# Reading a Helical Minibinder Against an Acyltransferase Surface, Substitution by Substitution

Picture a leucine on a helix, with lysines and an arginine on the same surface. That leucine is the most distinctive residue of this site: a greasy foothold in a strongly positive neighborhood. It belongs to a phospholipid/glycerol acyltransferase domain-containing protein from a Verrucomicrobiota bacterium, and the binder discussed here was a 92-residue, all-helical minibinder. Both the structures and the verdicts below were computed; nobody measured binding.

Target sequence: MRAAGLGHLPEDRRWVLTPNHVSYLDPFAVAAVLGWKHLRKTYWAGWTGIAFANPVMRFLSWLGKILPVEPRGAARSTLAFGAIILKKKKNLVWFPEGERSPNGKLQDFKPGIGMLLEHSPTSVIPVFIHGTHDALPPGKFFPRLRSIRVVFGKPLDVRELKREGRGEKPHQQITSALQDKVAKLA

Starting binder sequence: QITLDDIFEYLPDKGISISPILDVIADFYEDDENDSDEVKQNKKDLADFIDSLEDGDYDSAEDYLDELAQSSNPTVRLAARLLRIALRELRR

Predicted structure:
């Protein structure tokens, strides 16, 4: 497993990571390259839950319990959860596609990330995960040995995303610009 | 079934900010021993609204929003009114 651009993570302020999502392995791939220093202050949203019937997938589900995830938080909303976490000055990993891509290609981003960043402006780092779809695509139970690489782009701010984005509303502008930034890391 | 995420998509599409709603949810997420009786009641009404929405009991959900709309806190009143507008439109 390899990482590129990990040095782009700010040391002096909170951030939001926005990776693509193509496999159940995606949160674990990001967690492995982040290391414990970041993991213990990082929350996760938009992550597709794990429902498993085999021992390998049950082990991965057990590992997922060590990530601070609140998929059903008191607000019953990923956007509300993200707002709570950023208000608490914690780091966030947000999967903006909302679900794993069935074919491994980047899907359109749901608007929640743009709404979150409009409400809580913070540094956002686009992330692209390579190889996890080949290792464990949606609908499969047994991971295969594949090369996994995680690419961290440069930190972006909300003003930059609004200037570069498309759409009538600010959240649409932010979402579309961020999607383009993630796609460029592919 | 109508979810909070449906409301959060509806309002910005109409050019209406959801920031008052997100502020109230984030402020009310944890209990505080020093909260006044009114703040405690507002937090309960918000939690009950969310539970009613999840259960599909939209009549109760609107009743809780009507209670929140009587709050002395103007941000809570605004959040309640926005939630009610969206919920009523989505119920049509």
């Amino acid at each position: 497993m390899r990482a590129a651009g990990l040095g782009h993570l700010p040391e002096d302020r909170r951030w939001v990571l926005t990776p693509n999502h193509v496999s159940y392995l995606d949160p674990f791939a990001v967690a492995a390259v982040l290391g414990w220093k970041h993991l213990r202050k990082t929350y996760w949203a938009g992550w597709t839950g794990i429902a498993f019937a085999n021992p390998v997938m049950r082990f991965l589900s057990w590992l997922g319990k060590i990530l601070p995830v609140e998929p059903r938080g008191a607000a019953r909303s990923t956007l509300a959860f993200g707002a709570i976490i950023l208000k608490k000055k914690k780091n966030l990993v947000w999967f903006p596609e909302g679900e794993r891509s069935p074919n491994g290609k980047l899907q359109d981003f749901k608007p929640g990330i743009g709404m979150l960043l409009e409400h809580s402006p913070t540094s956002v780092i686009p992330v692209f995960i390579h190889g996890t779809h080949d290792a464990l695509p949606p609908g499969k139970f047994f991971p295969r040995l594949r090369s996994i690489r995680v690419v961290f782009g440069k930190p972006l701010d909300v003003r930059e995303l609004k200037r570069e984005g498309r759409g009538e509303k600010p959240h649409q502008q932010i979402t579309s610009a961020l999607q383009d930034k993630v796609a460029k890391l592919a | 079934q109508i979810t909070l995420d449906d409301i959060f998509e509806y309002l910005p599409d109409k050019g209406i900010s959801i920031s008052p709603i997100l502020d109230v949810i984030a402020d009310f997420y944890e209990d505080d021993e020093n909260d006044s009786d009114e703040v405690k009641q507002n937090k309960k009404d918000l939690a009950d609204f969310i539970d009613s929405l999840e259960d599909g009991d939209y009549d109760s959900a609107e009743d809780y929003l009507d209670e929140l709309a009587q709050s002395s806190n103007p941000t809570v009143r605004l959040a309640a009114r926005l939630l009610r507008i969206a919920l009523r439109e989505l119920r049509r």

The leucine is target L79. In the starting model, binder F8 on helix 1 and binder L22 on helix 2 both packed against it. L22 also touched target A83 and H119. Around this center, binder D27 and E30 paired with target K87 and K88, and binder E54 on helix 3 paired with target R76. Binder D5 hydrogen-bonded to target S77, and binder I18 packed on target M115. This starting binder was the first baseline.

## F8I with G15W

The first design combined F8I on helix 1 with G15W in the loop after it. Computed binding went down sharply, and the baseline stayed as it was. F8 had packed on target L79, while G15 had only grazed target K169. The model gave no trustworthy placement for the new design, so the contacts of I8 and W15 could not be read. Losing the aromatic ring over L79 may have contributed, but the pair could not say which substitution mattered.

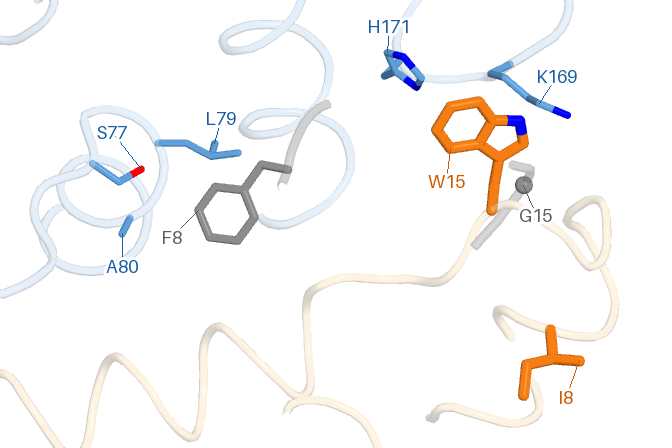
Close-up of F8I and G15W laid onto the earlier design's pose, with the old side chains gray, the new ones orange, and target residues S77, L79, A80, K169 and H171 blue. Throughout, dashed lines are the polar contacts of just the one model drawn; some don't hold up in repeat predictions, and the text doesn't count them.

## Y29D with I50Y

The next design placed Y29D near the end of helix 2 and I50Y on helix 3. The pair was predicted to boost binding, and it became the new baseline. Y29 had packed on target I84. D29 kept that contact and added a salt bridge to target K88, a sensible match of negative to positive charge. On helix 3, I50 had packed on target R76, whereas Y50 packed on target A75. The new charge pair was a plausible source of the gain, though the two changes were never separated.

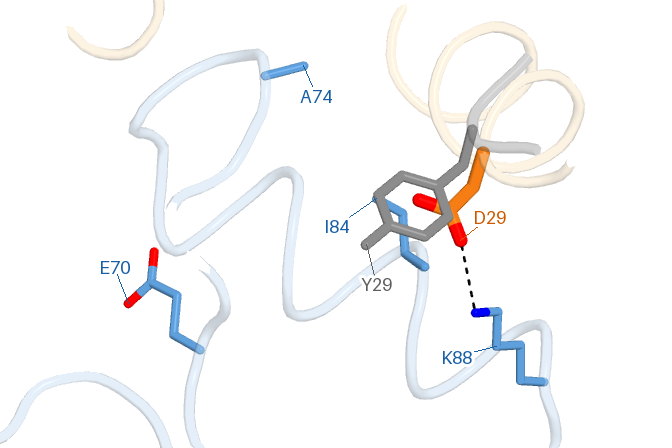
Close-up of Y29D, with target residues E70, A74, I84 and K88 drawn.

## E9S

E9S changed a single helix 1 residue, swapping a charged side chain for a small polar one. Predicted affinity was essentially unchanged, and the baseline was kept. E9 had only brushed target M115, and S9 made no steady contact with the target. With so little interaction there to lose, a flat result was unsurprising.

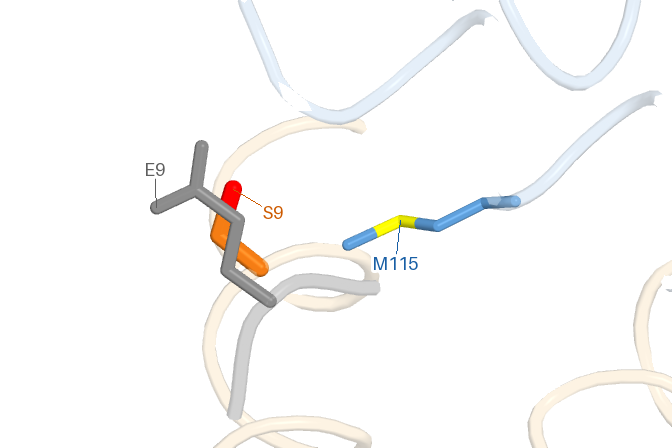
Close-up of E9S, with target residue M115 drawn.

## E54A with R92Q

This design joined E54A on helix 3 to R92Q at the very end of the chain. The calculation favored it, and it was carried forward as the baseline. On its face that was odd: E54 had packed on target R76 and formed a salt bridge with it, and A54 did neither. Residue 92 had no steady target contact before or after. Elsewhere, binder P12 now packed on target M115, but that one contact did not clearly explain the improvement. Nor did the design show which of its two substitutions was responsible.

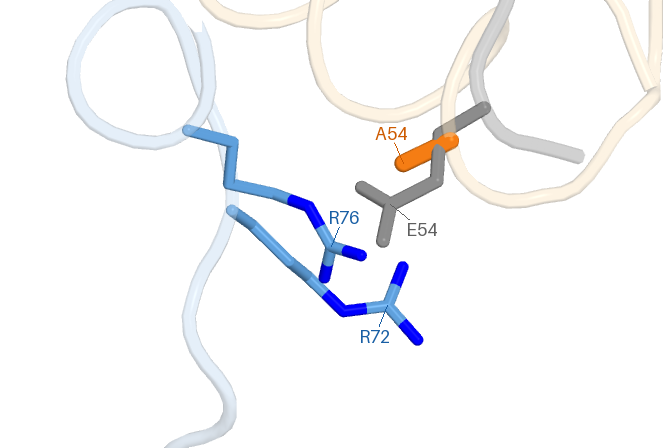
Close-up of E54A, with target residues R72 and R76 drawn.

## D5T with E30Y

Here D5T on helix 1 was paired with E30Y in the loop after helix 2. The combination was predicted to diminish binding severely, so the baseline did not change. D5 had both packed on and hydrogen-bonded to target S77; T5 was left with a slight touch. E30 had packed on target K88 and held a salt bridge to it, while Y30 had no steady contact. F8 picked up packing on target S77, evidently too little to compensate. Replacing an acid that faced a lysine with an uncharged ring probably hurt, but D5T may have contributed too.

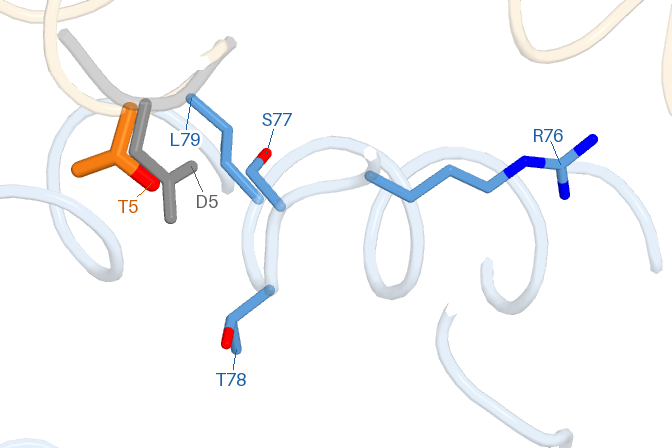
Close-up of D5T, with target residues R76, S77, T78 and L79 drawn.

## L22F with Y50W

Two hydrophobic positions changed together: L22F on helix 2 and Y50W on helix 3. The calculation strongly disfavored the result, and the baseline stood. F22 packed on the same target residues as L22 had: L79, A83 and H119. W50 kept its packing on target G73 and gained a hydrogen bond to that residue's backbone, but lost target A74. The contact lists therefore did not account for so large a fall. One possibility is that larger rings were harder to accommodate, a strain that contact lists would not reveal.

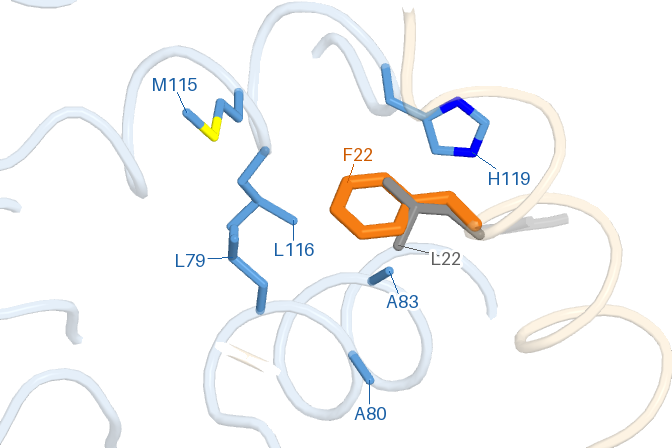
Close-up of L22F, with target residues L79, A80, A83, M115, L116 and H119 drawn.

## L22I with A54V

L22I kept the size and greasiness of leucine but moved the branch point, and A54V added bulk on helix 3. Together they were predicted to destabilize the complex by a wide margin, leaving the baseline in place. I22 still packed on target L79 and H119 but lost A83. V54, by contrast, gained packing on target R76. The lost A83 contact hinted that side-chain shape mattered at position 22, although A54V could not be cleared of blame.

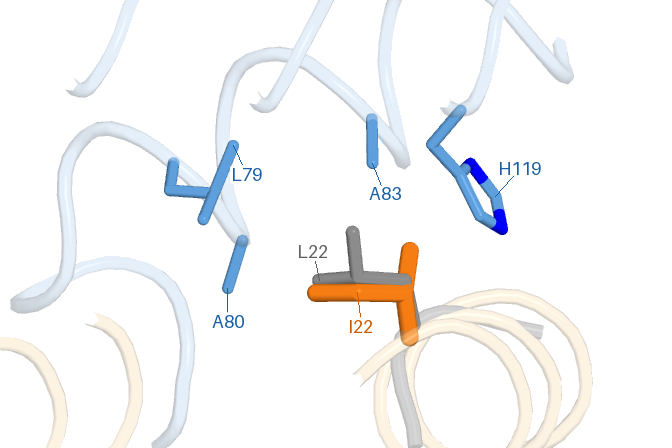
Close-up of L22I, with target residues L79, A80, A83 and H119 drawn.

## P12F with D55F

P12F put a large ring at the end of helix 1, and D55F put another on helix 3. Predicted affinity decreased heavily, and the baseline was retained. P12 had packed on target M115; F12 kept that and added target H171. Position 55 had no steady target contact in either version. Y50 lost its packing on target A74. More contact at position 12 had plainly not brought a better prediction, and the contacts alone did not say why.

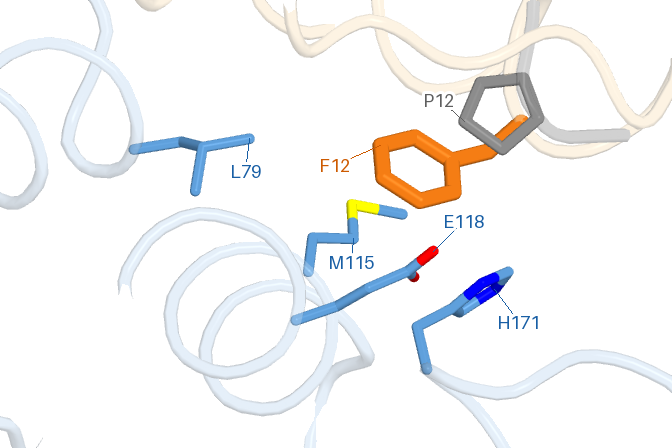
Close-up of P12F, with target residues L79, M115, E118 and H171 drawn.

## S60D

S60D added a negative charge on helix 4. Computed binding barely moved, and the baseline remained. Neither S60 nor D60 had a steady target contact, so the new charge had no close partner on the target.

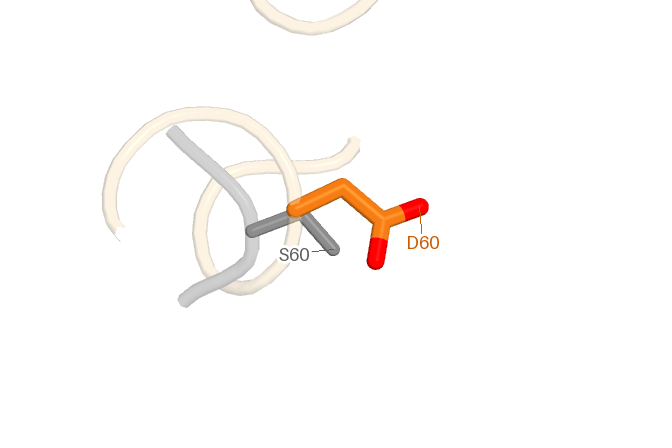
Close-up of S60D, where no target residue is close enough to be drawn.

## D29F with A54L

This design replaced the acid at position 29 with an aromatic ring, D29F, and enlarged position 54 with A54L. It was predicted to weaken the complex greatly, so the baseline held. D29 had packed on target I84 and paired with target K88; A54 had made no steady contact. The new model was too uncertain for either replacement's contacts to be trusted. Phenylalanine cannot form a salt bridge, so losing the charge opposite K88 was a reasonable suspect, with A54L a second one.

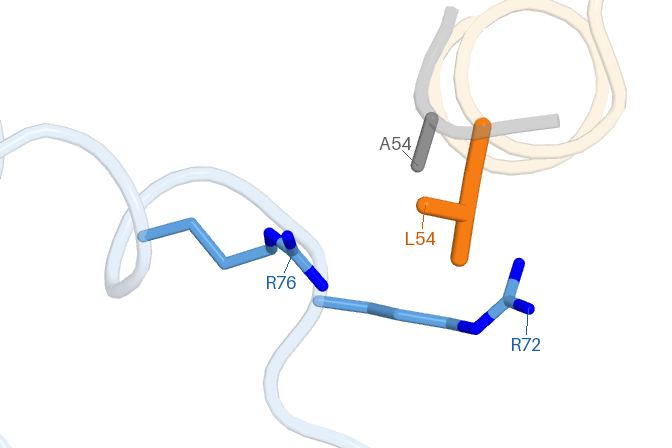
Close-up of A54L laid onto the earlier design's pose, with target residues R72 and R76 drawn.

## F8S with I18V

Both substitutions trimmed hydrophobic side chains: F8S on helix 1 and I18V on helix 2. Computed binding dropped steeply, and the baseline was unchanged. F8 had packed on target L79, but S8 only skimmed L79 and M115. I18 had packed on target M115, and V18 merely touched L79. Binder S19 also lost its hydrogen bond to target H119. A smaller greasy surface at the center was the likely reason, shared between the two positions.

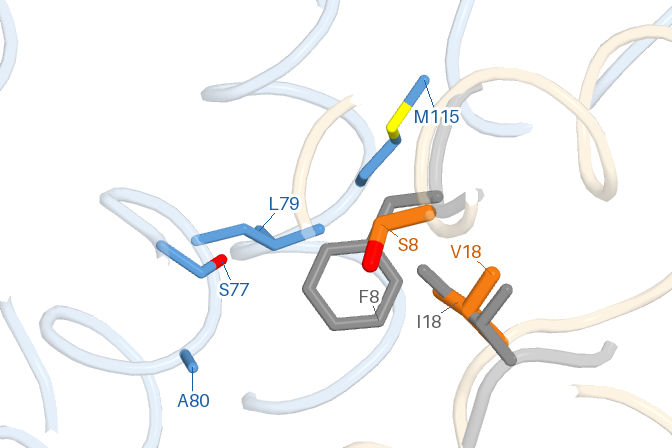
Close-up of F8S and I18V, with target residues S77, L79, A80 and M115 drawn.

## P12A

P12A stood alone, exchanging proline for a small alanine on helix 1. It was predicted to stabilize the complex and became the new baseline. P12 had packed on target M115; A12 did so as well and reached target H171. Nearby, E9 now packed on target P111, and D13 hydrogen-bonded to target H171. D23 lost its hydrogen bond to target H119. The small residue may have let this end of the helix sit closer to the target, and here the credit belonged to one substitution.

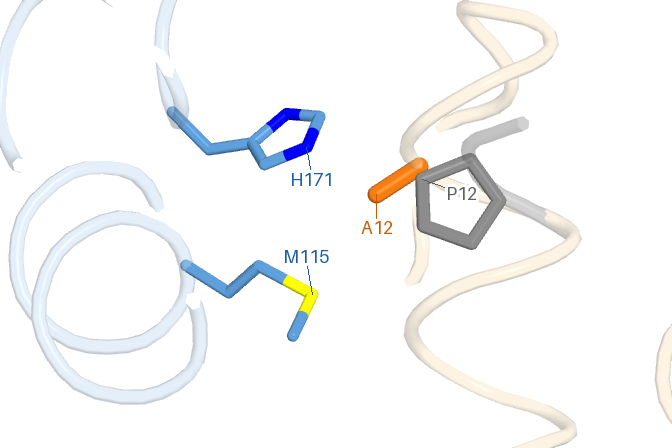
Close-up of P12A, with target residues M115 and H171 drawn.

## D5H with D51Q

Two acids were removed at once, D5H on helix 1 and D51Q on helix 3. Predicted affinity decreased clearly, and the baseline was kept. D5 had packed on and hydrogen-bonded to target S77; H5 only brushed S77 and M115. D51 had held a salt bridge to target R76, and Q51 had no steady contact. Packing by L4, E9 and Y50 on target S77, P111 and A74 also disappeared. Losing the negative charge facing R76 was a plausible part of the cost, alongside the change at position 5.

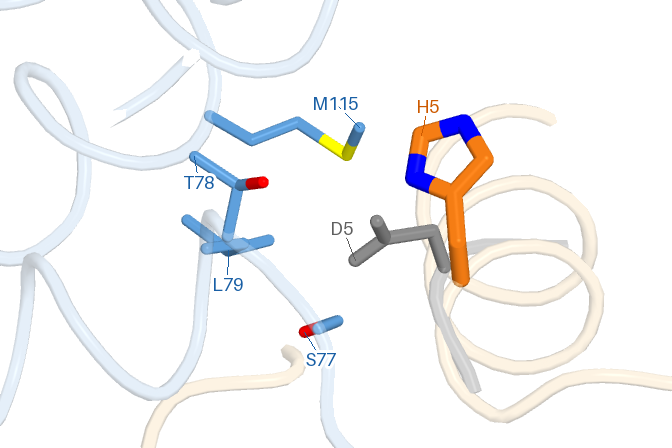
Close-up of D5H, with target residues S77, T78, L79 and M115 drawn.

## D66N

D66N neutralized an acid on helix 4. The calculation saw no real difference, and the baseline stayed put. Neither D66 nor N66 had a steady target contact. A few contacts shifted elsewhere: Y50 gained target A75, I25 lost I84, and A26 lost K87. None of this moved the prediction appreciably.

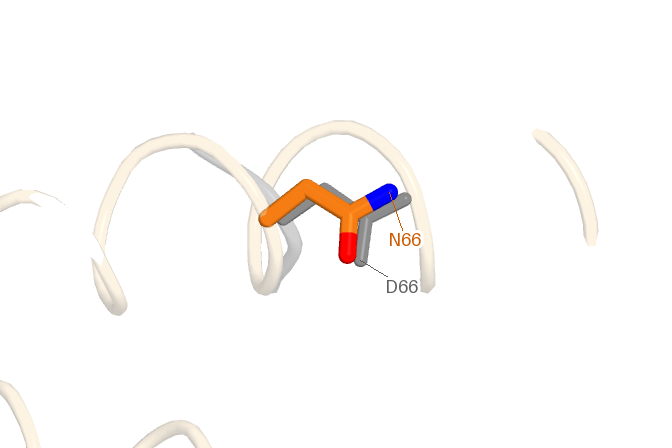
Close-up of D66N, where no target residue is close enough to be drawn.

## G15Y with D51S

G15Y put an aromatic residue in the first loop, and D51S removed the helix 3 acid. The pair was predicted to diminish binding, and the baseline did not move. Y15 did engage the target, packing on K169 and hydrogen-bonding to E168, where G15 had barely met K169. But S51 lost the salt bridge to target R76, and both A12 and D13 lost their contacts with target H171. D23 regained its hydrogen bond to target H119. The new loop contacts were apparently outweighed, perhaps by the lost charge pair.

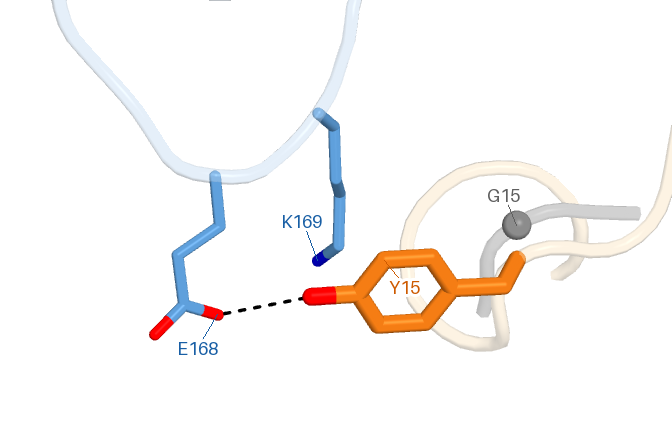
Close-up of G15Y, with target residues E168 and K169 drawn.

## F8I

This design tested F8I by itself. The calculation disfavored it heavily, and the baseline was retained. I8 still packed on target L79, as F8 had. E9 gained target M115, D23 gained its hydrogen bond to H119, and Y50 gained A75, while A12 lost H171. The contact count thus gave no warning. The flat aromatic ring may suit L79 better than a branched aliphatic chain does.

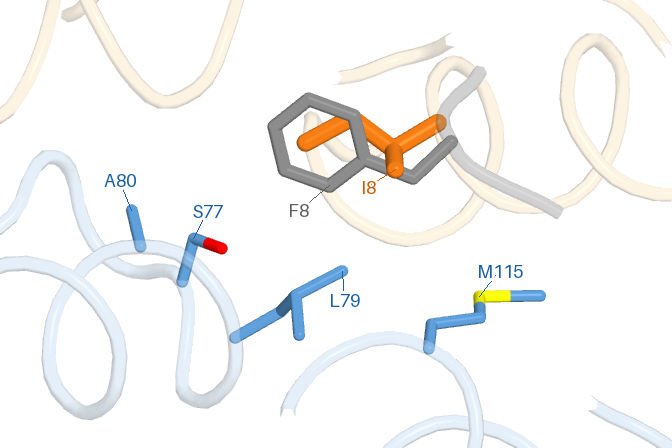
Close-up of F8I, with target residues S77, L79, A80 and M115 drawn.

## L22H with E30W

L22H placed a polar ring at the center of helix 2, and E30W replaced the loop acid with a large aromatic. Computed binding fell dramatically, so the baseline stood. L22 had packed on target L79, A83 and H119, and E30 had paired with target K88. No dependable placement emerged for the new pair, so the replacement contacts stayed unknown. A polar side chain on a greasy patch and a missing charge opposite K88 were both reasonable suspects.

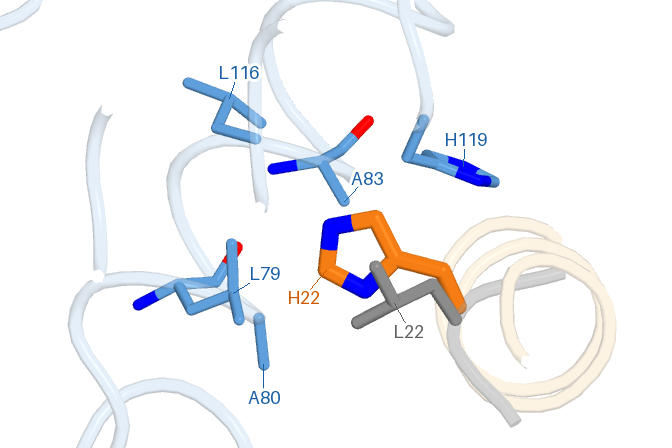
Close-up of L22H laid onto the earlier design's pose, with target residues L79, A80, A83, L116 and H119 drawn.

## The overall best design

The best design overall was the baseline set by P12A. It carried Y29D, I50Y, E54A, R92Q and P12A, and its predicted binding was far better than the starting binder's.

Final binder sequence: QITLDDIFEYLADKGISISPILDVIADFDEDDENDSDEVKQNKKDLADFYDSLADGDYDSAEDYLDELAQSSNPTVRLAARLLRIALRELRQ

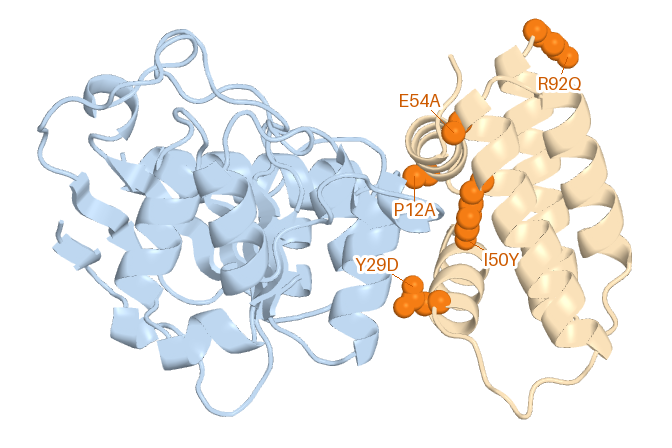
The whole final complex, with the target pale blue, the binder pale orange, and the side chains that differ from the start shown as orange spheres.

## What this target wants from a binder

The predictions favored a greasy center with acids around it. At position 8, facing target L79, they favored phenylalanine: isoleucine alone was heavily disfavored, and serine fared badly alongside I18V. At position 22, they favored leucine. Phenylalanine, isoleucine and histidine all came with large predicted losses, though each had a partner substitution.

Around that center, the predictions favored acids facing the target's positive side chains: D29 and E30 toward K88, and D51 toward R76. Designs that removed any of these scored worse, but always with a second change. An acid near R76 was not automatically useful, since E54A was part of an improvement. Alanine there looked acceptable, while valine and leucine appeared only in poor combinations. D5, beside target S77, also looked worth keeping, with the same caution.

Position 12 called for a small residue. Alanine helped by itself, whereas phenylalanine appeared in a much worse pair despite touching more of the target. Tyrosine at position 50 belonged to a favored pair, and tryptophan to a disfavored one. Positions 60 and 66, away from the target, tolerated the single changes tried, as did position 9 before P12A brought E9 against target P111.

The things to avoid, then, are polar or reshaped side chains over L79, uncharged rings in place of the acids facing K88, and bulk added merely to collect contacts. Several of these predicted losses came with contacts kept or even gained, so a longer contact list is no guarantee of a better predicted binder.